Designing a nanobody against a bacterial ferredoxin

The nanobody covers a mostly helical surface of its target, a bacterial ferredoxin. One helical stretch offers charged and polar side chains interspersed with leucine and alanines, while another adds a small nonpolar patch beside an arginine.

Target sequence: MRCHDKHVLMCTGPRCTENGATAEEMFRLLGQAIDACDGLRAKRTRTHCFAVCKQGPIMAVYPDGVWYRNVDATAIRRIVSEHLSGGCPVEPLVFHRLGVGDIEPEAAS

Starting nanobody: QVQLQESGGGLVQAGGSLRLSCAASGNISSFINDGWYRQAPGKEREFVAAINNKGRTDYADSVKGRFTISRDNAKNTVYLQMNSLKPEDTAVYYCASDFEEYWGQGTQVTVSS

All structures here are computed, and every gain, loss or unchanged result is likewise an estimate rather than a measurement. Residues are numbered sequentially along each chain, not by an antibody scheme.

At the start, the binder's CDR2 loop lies along the target from Arg28 to Asp38, and its CDR3 loop reaches target Ala33, Ala73, Ile76 and Arg77. Each variant adds binder mutations to the reference, meaning the best design so far, and is compared with it.

Q: What does Asn53Ile do in CDR2?

A: Predicted affinity stays about the same, and the starting design remains the reference. Isoleucine rests against target Ala36 just as asparagine does, while neighbouring binder Asn52 loses its contact with that alanine. A more hydrophobic side chain finds no new partner here.

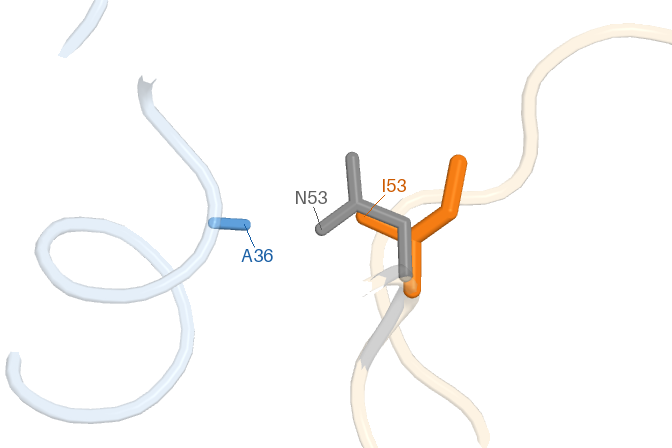
Asn53Ile beside target Ala36, with the old side chain in gray, the new one in orange and the target in blue. Each close-up shows one of several predicted models, with close polar atoms joined by dashes; a bond that most other predictions lack is treated as absent in the text.

Q: How does Phe99Leu in CDR3 fare?

A: Computed binding goes up, and this variant becomes the reference. Phenylalanine lies against target Ala33, Ala73, Ile76 and Arg77; leucine keeps Ala33 and Arg77 and trades the others for Leu29. Binder Asp98 gains a backbone hydrogen bond to target Arg77, although binder Tyr37 loses its bond to target Arg28. The smaller, still hydrophobic side chain may let the loop settle more comfortably against the helices.

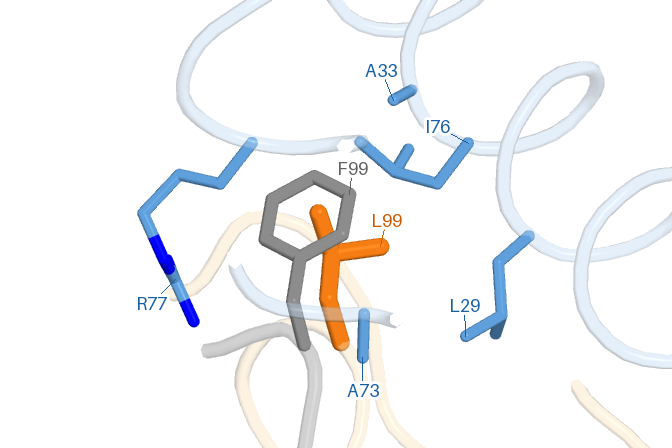
Phe99Leu with target Leu29, Ala33, Ala73, Ile76 and Arg77.

Q: What follows from Ala50Asp + Glu100Gln, in CDR2 and CDR3?

A: The modelled interaction gets stronger, and both mutations are carried forward. Where alanine only grazes target Gln32, Asp50 hydrogen-bonds to it and forms a salt bridge with target Arg28. At binder position 100, a negative charge close to target Glu25 gives way to a neutral amide that hydrogen-bonds to it and touches target Leu29 and Ala73. Binder Tyr37 also recovers its bond to Arg28. Adding an attraction and removing a repulsion could each help, but this variant cannot separate them.

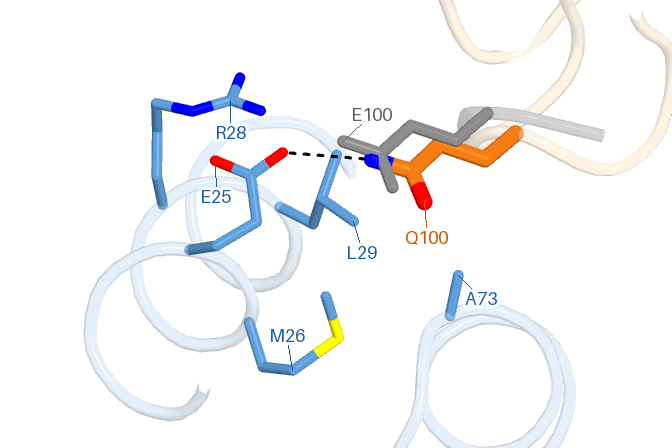
Glu100Gln among target Glu25, Met26, Arg28, Leu29 and Ala73.

Q: What about Thr57Pro + Asp98Gln + Glu101Arg, spanning the same loops?

A: Predicted affinity rises, making this the new reference. Binder position 57 scarcely meets target Gln32 before or after. Gln98 loses the backbone hydrogen bond to target Arg77, and Arg101 stays against that arginine without glutamate's salt bridge, so the local contacts do not explain the gain. Elsewhere some contacts go and others appear, with binder framework residues Tyr37 and Phe47 now reaching target Glu25. The binder may sit a little differently, but no single mutation can take the credit.

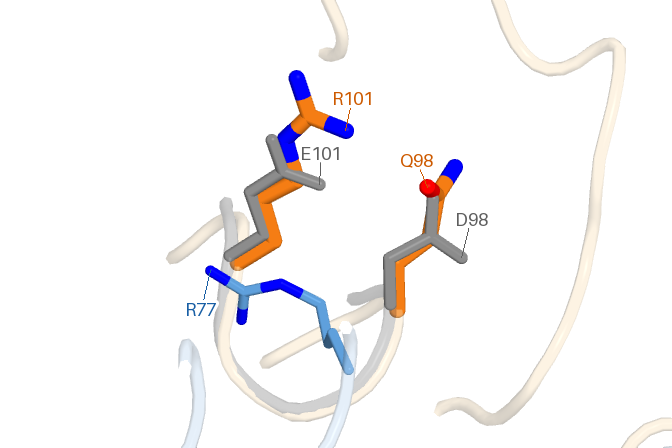
Glu101Arg and Asp98Gln near target Arg77.

Q: What is the effect of Arg101Asn in CDR3?

A: Computed binding is essentially unchanged, so Arg101 stays. Asparagine keeps the contact with target Arg77 and adds a hydrogen bond to it. That looks attractive, but a new bond need not bring a net gain, perhaps because both partners could otherwise bond to water.

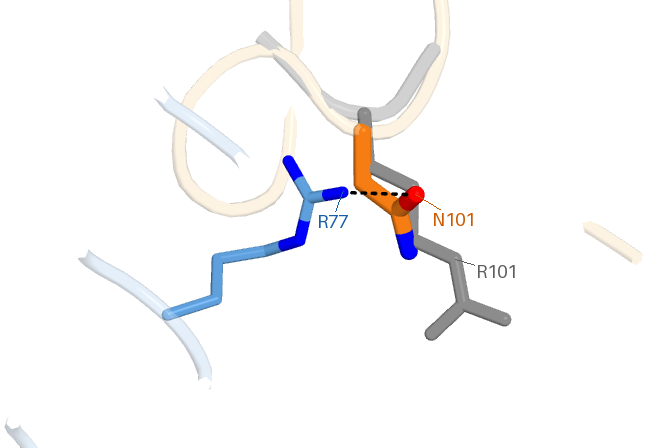
Arg101Asn next to target Arg77.

Q: And Arg101Lys at the same position?

A: The modelled interaction holds level, and the reference is kept. Lysine preserves both the positive charge and the contact with target Arg77. Binder Lys54 slips off target Ala36 at no evident cost.

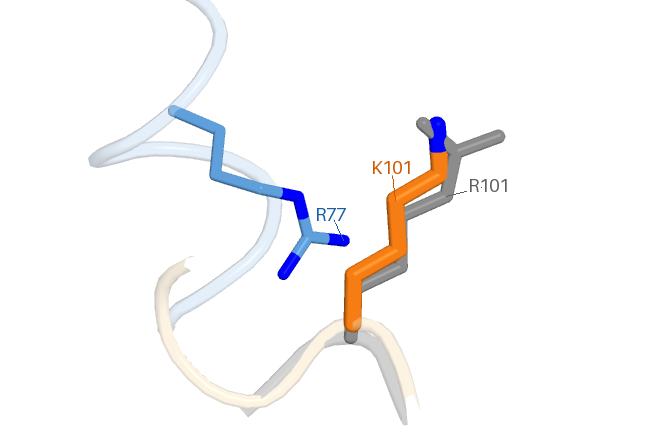
Arg101Lys alongside target Arg77.

Q: What happens with Arg56Leu in CDR2?

A: It is expected neither to help nor to hurt, and is not adopted. Leucine retains the backbone hydrogen bond to target Gln32 and the contact with target Asp35. It removes a positive charge near target Arg44, but also gives up a hydrogen bond to the backbone of target Gly31, and some contacts lapse elsewhere. The relief and the losses may cancel.

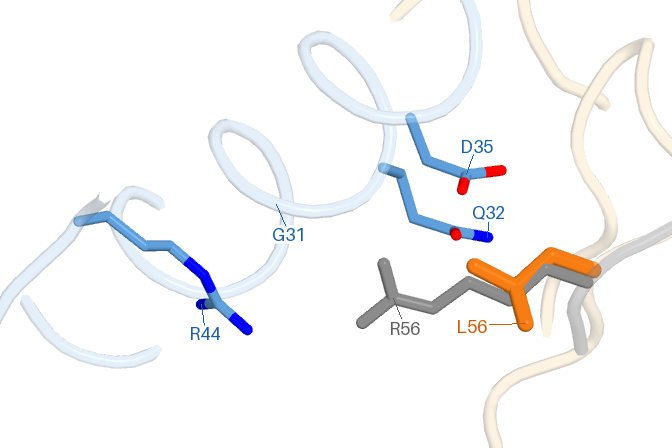
Arg56Leu with target Gly31, Gln32, Asp35 and Arg44.

Q: How does Arg56Tyr + Leu99Val + Arg101Lys compare?

A: Computed binding goes down, so the reference stands. Unlike leucine, tyrosine at binder position 56 loses nearly all contact, and binder Asn52 loses hydrogen bonds to target Asp35 and the Gln32 backbone. In CDR3, Val99 exchanges target Ala33 for Leu29 and Ile76 while holding on to Arg77. Since Arg101Lys alone is neutral, the cost probably comes from position 56, position 99 or both.

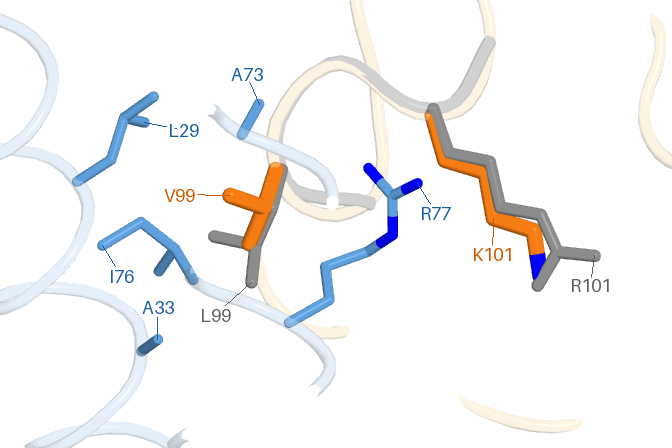
Leu99Val and Arg101Lys with target Leu29, Ala33, Ala73, Ile76 and Arg77.

Q: Where does Ile51Ser + Asp58Glu + Arg101Asp, in CDR2 and CDR3, lead?

A: The combination is predicted to impair binding and is set aside. Binder position 51 remains at the fringe of target Gln32. Glu58 keeps the salt bridge to target Arg28 and adds a hydrogen bond to Gln32, while binder Asp101 and Arg56 form salt bridges with target Arg77 and Asp35, respectively. These seemingly favorable contacts do not account for the decline.

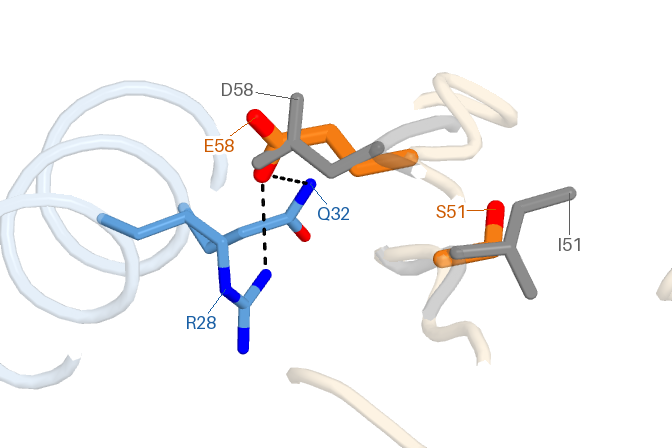
Asp58Glu and Ile51Ser near target Arg28 and Gln32.

Q: What does Ile32Val + Asp50Gln + Asn53Ala do across CDR1 and CDR2?

A: Predicted affinity falls sharply, and none of these mutations is kept. The binder cannot be placed reliably on the target, so its new contacts are unknown. In the reference, binder Ile32 is peripheral, Asp50 engages target Arg28 and Gln32, and binder Asn53 hydrogen-bonds to the backbone of target Ala36. Losing the negative charge at position 50 is a plausible cause, though it is not tested alone.

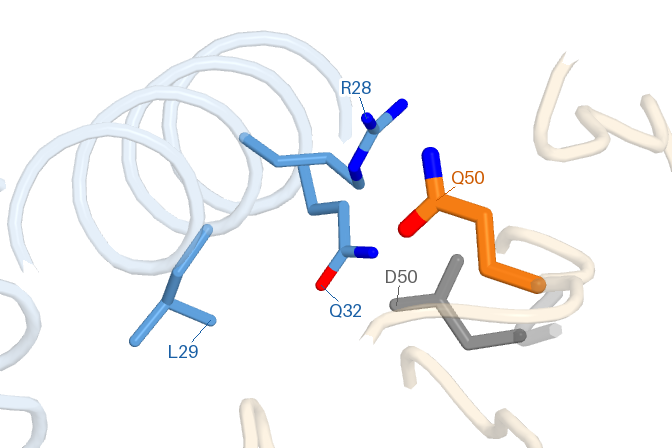
Asp50Gln with target Arg28, Leu29 and Gln32.

Q: What comes of Lys54Glu in CDR2?

A: The modelled interaction gets much weaker, and lysine is retained. Lys54 lies against target Ala36 and forms a salt bridge with target Asp38, whereas glutamate finds no lasting partner. Binder Asn52 also loses its hydrogen bonds to target Gln32. The reversed charge is probably repelled by the target's acidic Asp35 and Asp38, unsettling the loop. Here a large loss can be traced to one mutation.

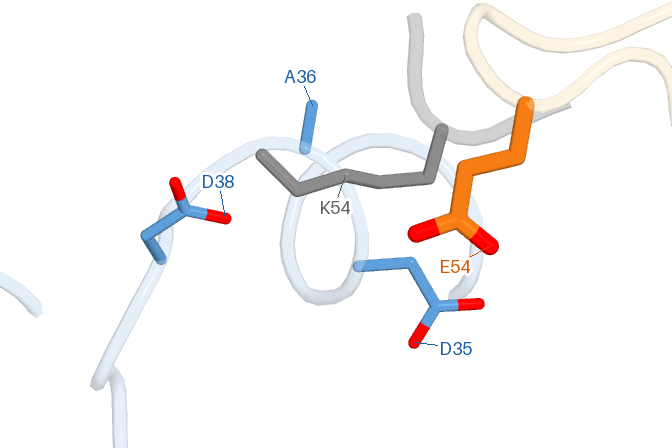
Lys54Glu beside target Asp35, Ala36 and Asp38.

Q: How does CDR2 respond to Asp50Leu + Asn52Gly?

A: Computed binding goes down steeply, leaving the reference in place. No dependable arrangement of the complex emerges, so only chemistry offers an explanation. Leucine cannot reproduce Asp50's salt bridge to target Arg28, and glycine lacks the amide with which Asn52 can bond to target Gln32 and Asp35. Glycine may also loosen the loop.

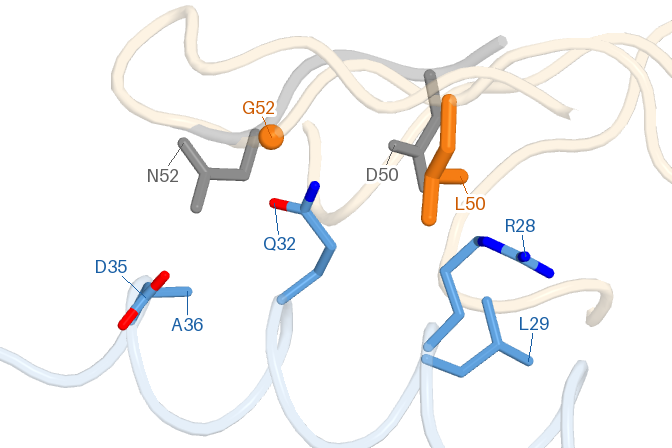
Asp50Leu and Asn52Gly with target Arg28, Leu29, Gln32, Asp35 and Ala36.

Q: What is the result of Ile32Thr + Asp58Ser, in CDR1 and CDR2?

A: This pair is expected to hurt binding badly and is dropped. Asp58 sits against target Arg28 and Gln32 and pairs with the arginine's charge; the short, neutral serine hardly reaches either. Binder Thr32 makes no consistent contact, and binder Phe47 parts from target Glu25. The missing salt bridge is the most visible suspect, but replacing Ile32 could also alter the shape of CDR1.

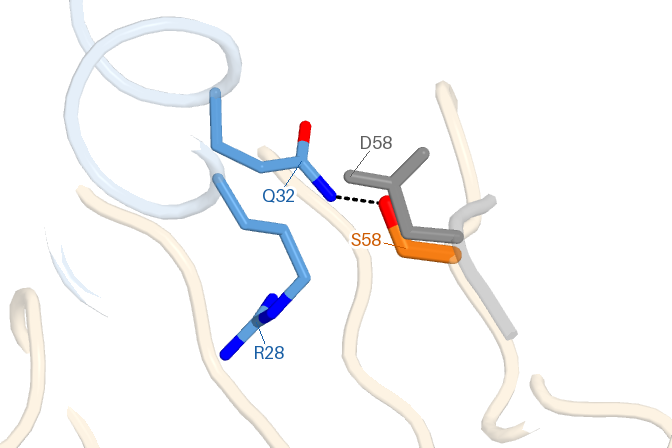
Asp58Ser near target Arg28 and Gln32.

Q: What does Arg101Gln do in CDR3?

A: Predicted affinity hardly moves, and the reference is unchanged. Glutamine leans on target Arg77 as arginine does, while binder Lys54 loses touch with target Ala36. Together with the asparagine and lysine variants, this suggests that position 101 does not need a positive charge.

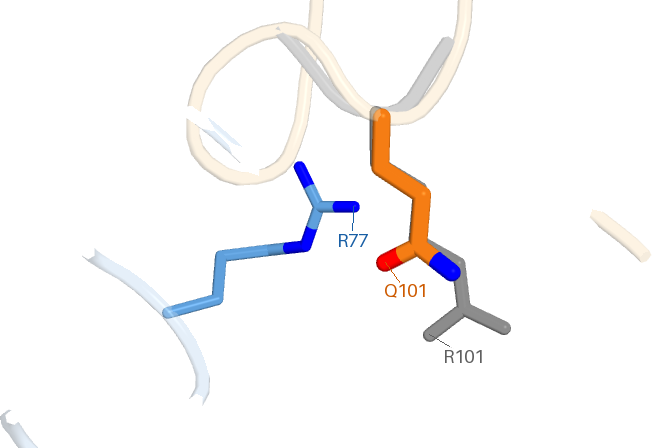
Arg101Gln beside target Arg77.

Q: What if Asp50Ala + Leu99Phe + Arg101Glu restores the starting residues at those positions?

A: The modelled interaction becomes far weaker, so the reversions are discarded. Ala50 loses the salt bridge to target Arg28 and the hydrogen bond to target Gln32. Phe99 touches more of the target's nonpolar patch than leucine but lacks its backbone hydrogen bond to target Arg77, and Glu101 has no stable contact. The result supports the earlier mutations as a group, and shows that broader contact at one site need not mean a better design.

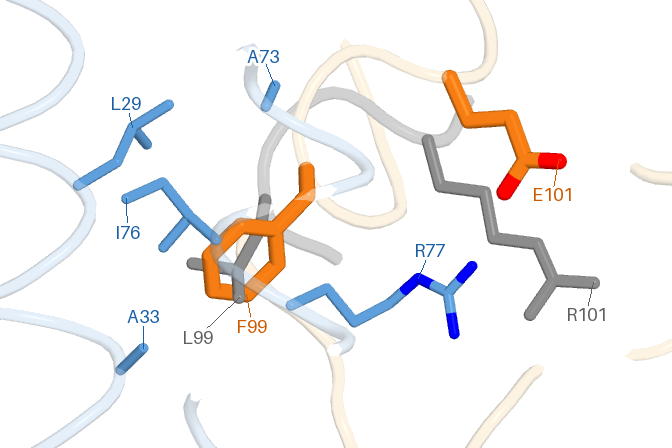
Leu99Phe and Arg101Glu with target Leu29, Ala33, Ala73, Ile76 and Arg77.

Q: How does Asp58Gly + Arg101Tyr turn out?

A: Predicted affinity falls, and neither mutation is adopted. Glycine gives up the packing and salt bridge with target Arg28. Tyr101 still meets target Arg77, but binder Leu99 loses its backbone hydrogen bond there. As in the Asp58Ser variant, removing this acid accompanies a loss, although each case includes another mutation.

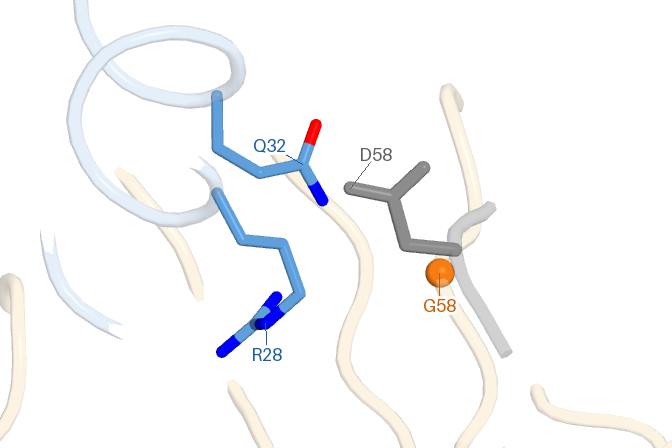
Asp58Gly with target Arg28 and Gln32.

Q: What happens in CDR3 with Leu99Glu + Gln100Phe?

A: The pair is predicted to impair binding severely, and the reference stays. Glu99 touches only target Ala73, losing leucine's hold on Ala33 and Arg77. Phe100 forfeits the hydrogen bond to target Glu25 and merely brushes target Met26, Arg28 and Ala73. Both positions seem mismatched, with a charge facing a largely nonpolar patch and an aromatic ring replacing a hydrogen-bond donor.

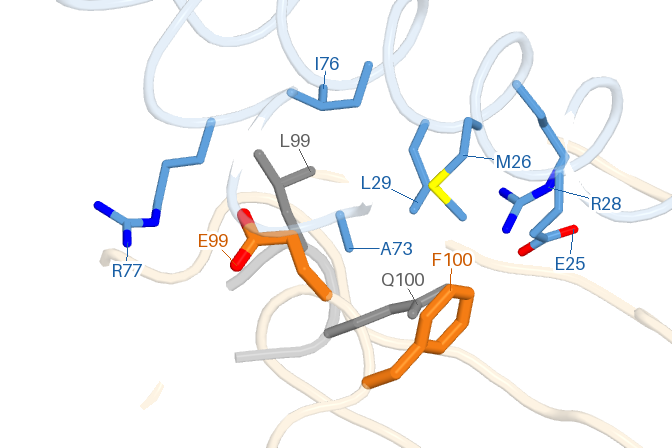
Leu99Glu and Gln100Phe among target Glu25, Met26, Arg28, Leu29, Ala73, Ile76 and Arg77.

The best design overall is the fourth variant, which carries Ala50Asp + Thr57Pro + Asp98Gln + Phe99Leu + Glu100Gln + Glu101Arg. Its computed binding is far better than that of the starting nanobody, and its interface is predicted with moderate confidence.

Final sequence: QVQLQESGGGLVQAGGSLRLSCAASGNISSFINDGWYRQAPGKEREFVADINNKGRPDYADSVKGRFTISRDNAKNTVYLQMNSLKPEDTAVYYCASQLQRYWGQGTQVTVSS

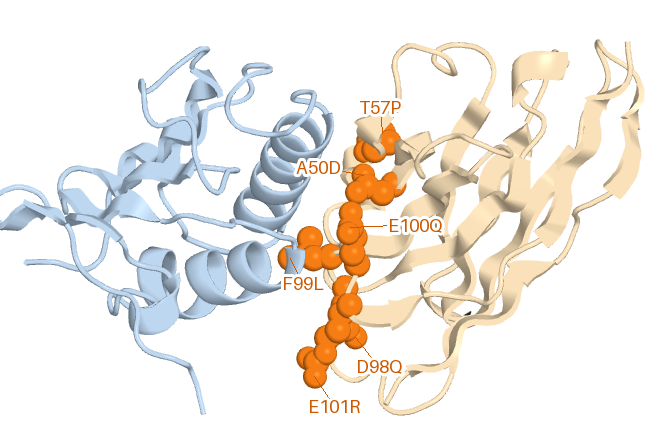
The final complex, with the target in pale blue, the binder in pale orange and the side chains that differ from the start as orange spheres.

For this target, the predictions favor a polar CDR2 with well-placed charges. Binder Asp50 and Asp58 pair with target Arg28, binder Asn52 hydrogen-bonds to target Gln32 and Asp35, and binder Lys54 meets target Asp38. Of these, only Lys54 is tested alone; the case for the others rests on combined mutations. The binder's aromatic framework residues Tyr37 and Phe47, never varied, cover target Glu25 and Arg28.

In CDR3, the predictions favor a medium-sized hydrophobic residue at position 99, leucine over phenylalanine, and a neutral hydrogen-bonding residue such as glutamine at 100, facing target Glu25. There is more freedom at binder position 101, which accepts arginine, lysine, asparagine or glutamine. Position 56 tolerates leucine, and 53 tolerates isoleucine in the starting design. The changes they argue against are an acid at binder position 54, removal of the acids at 50 and 58 or the amide at 52, and a charge at 99 combined with an aromatic ring at 100.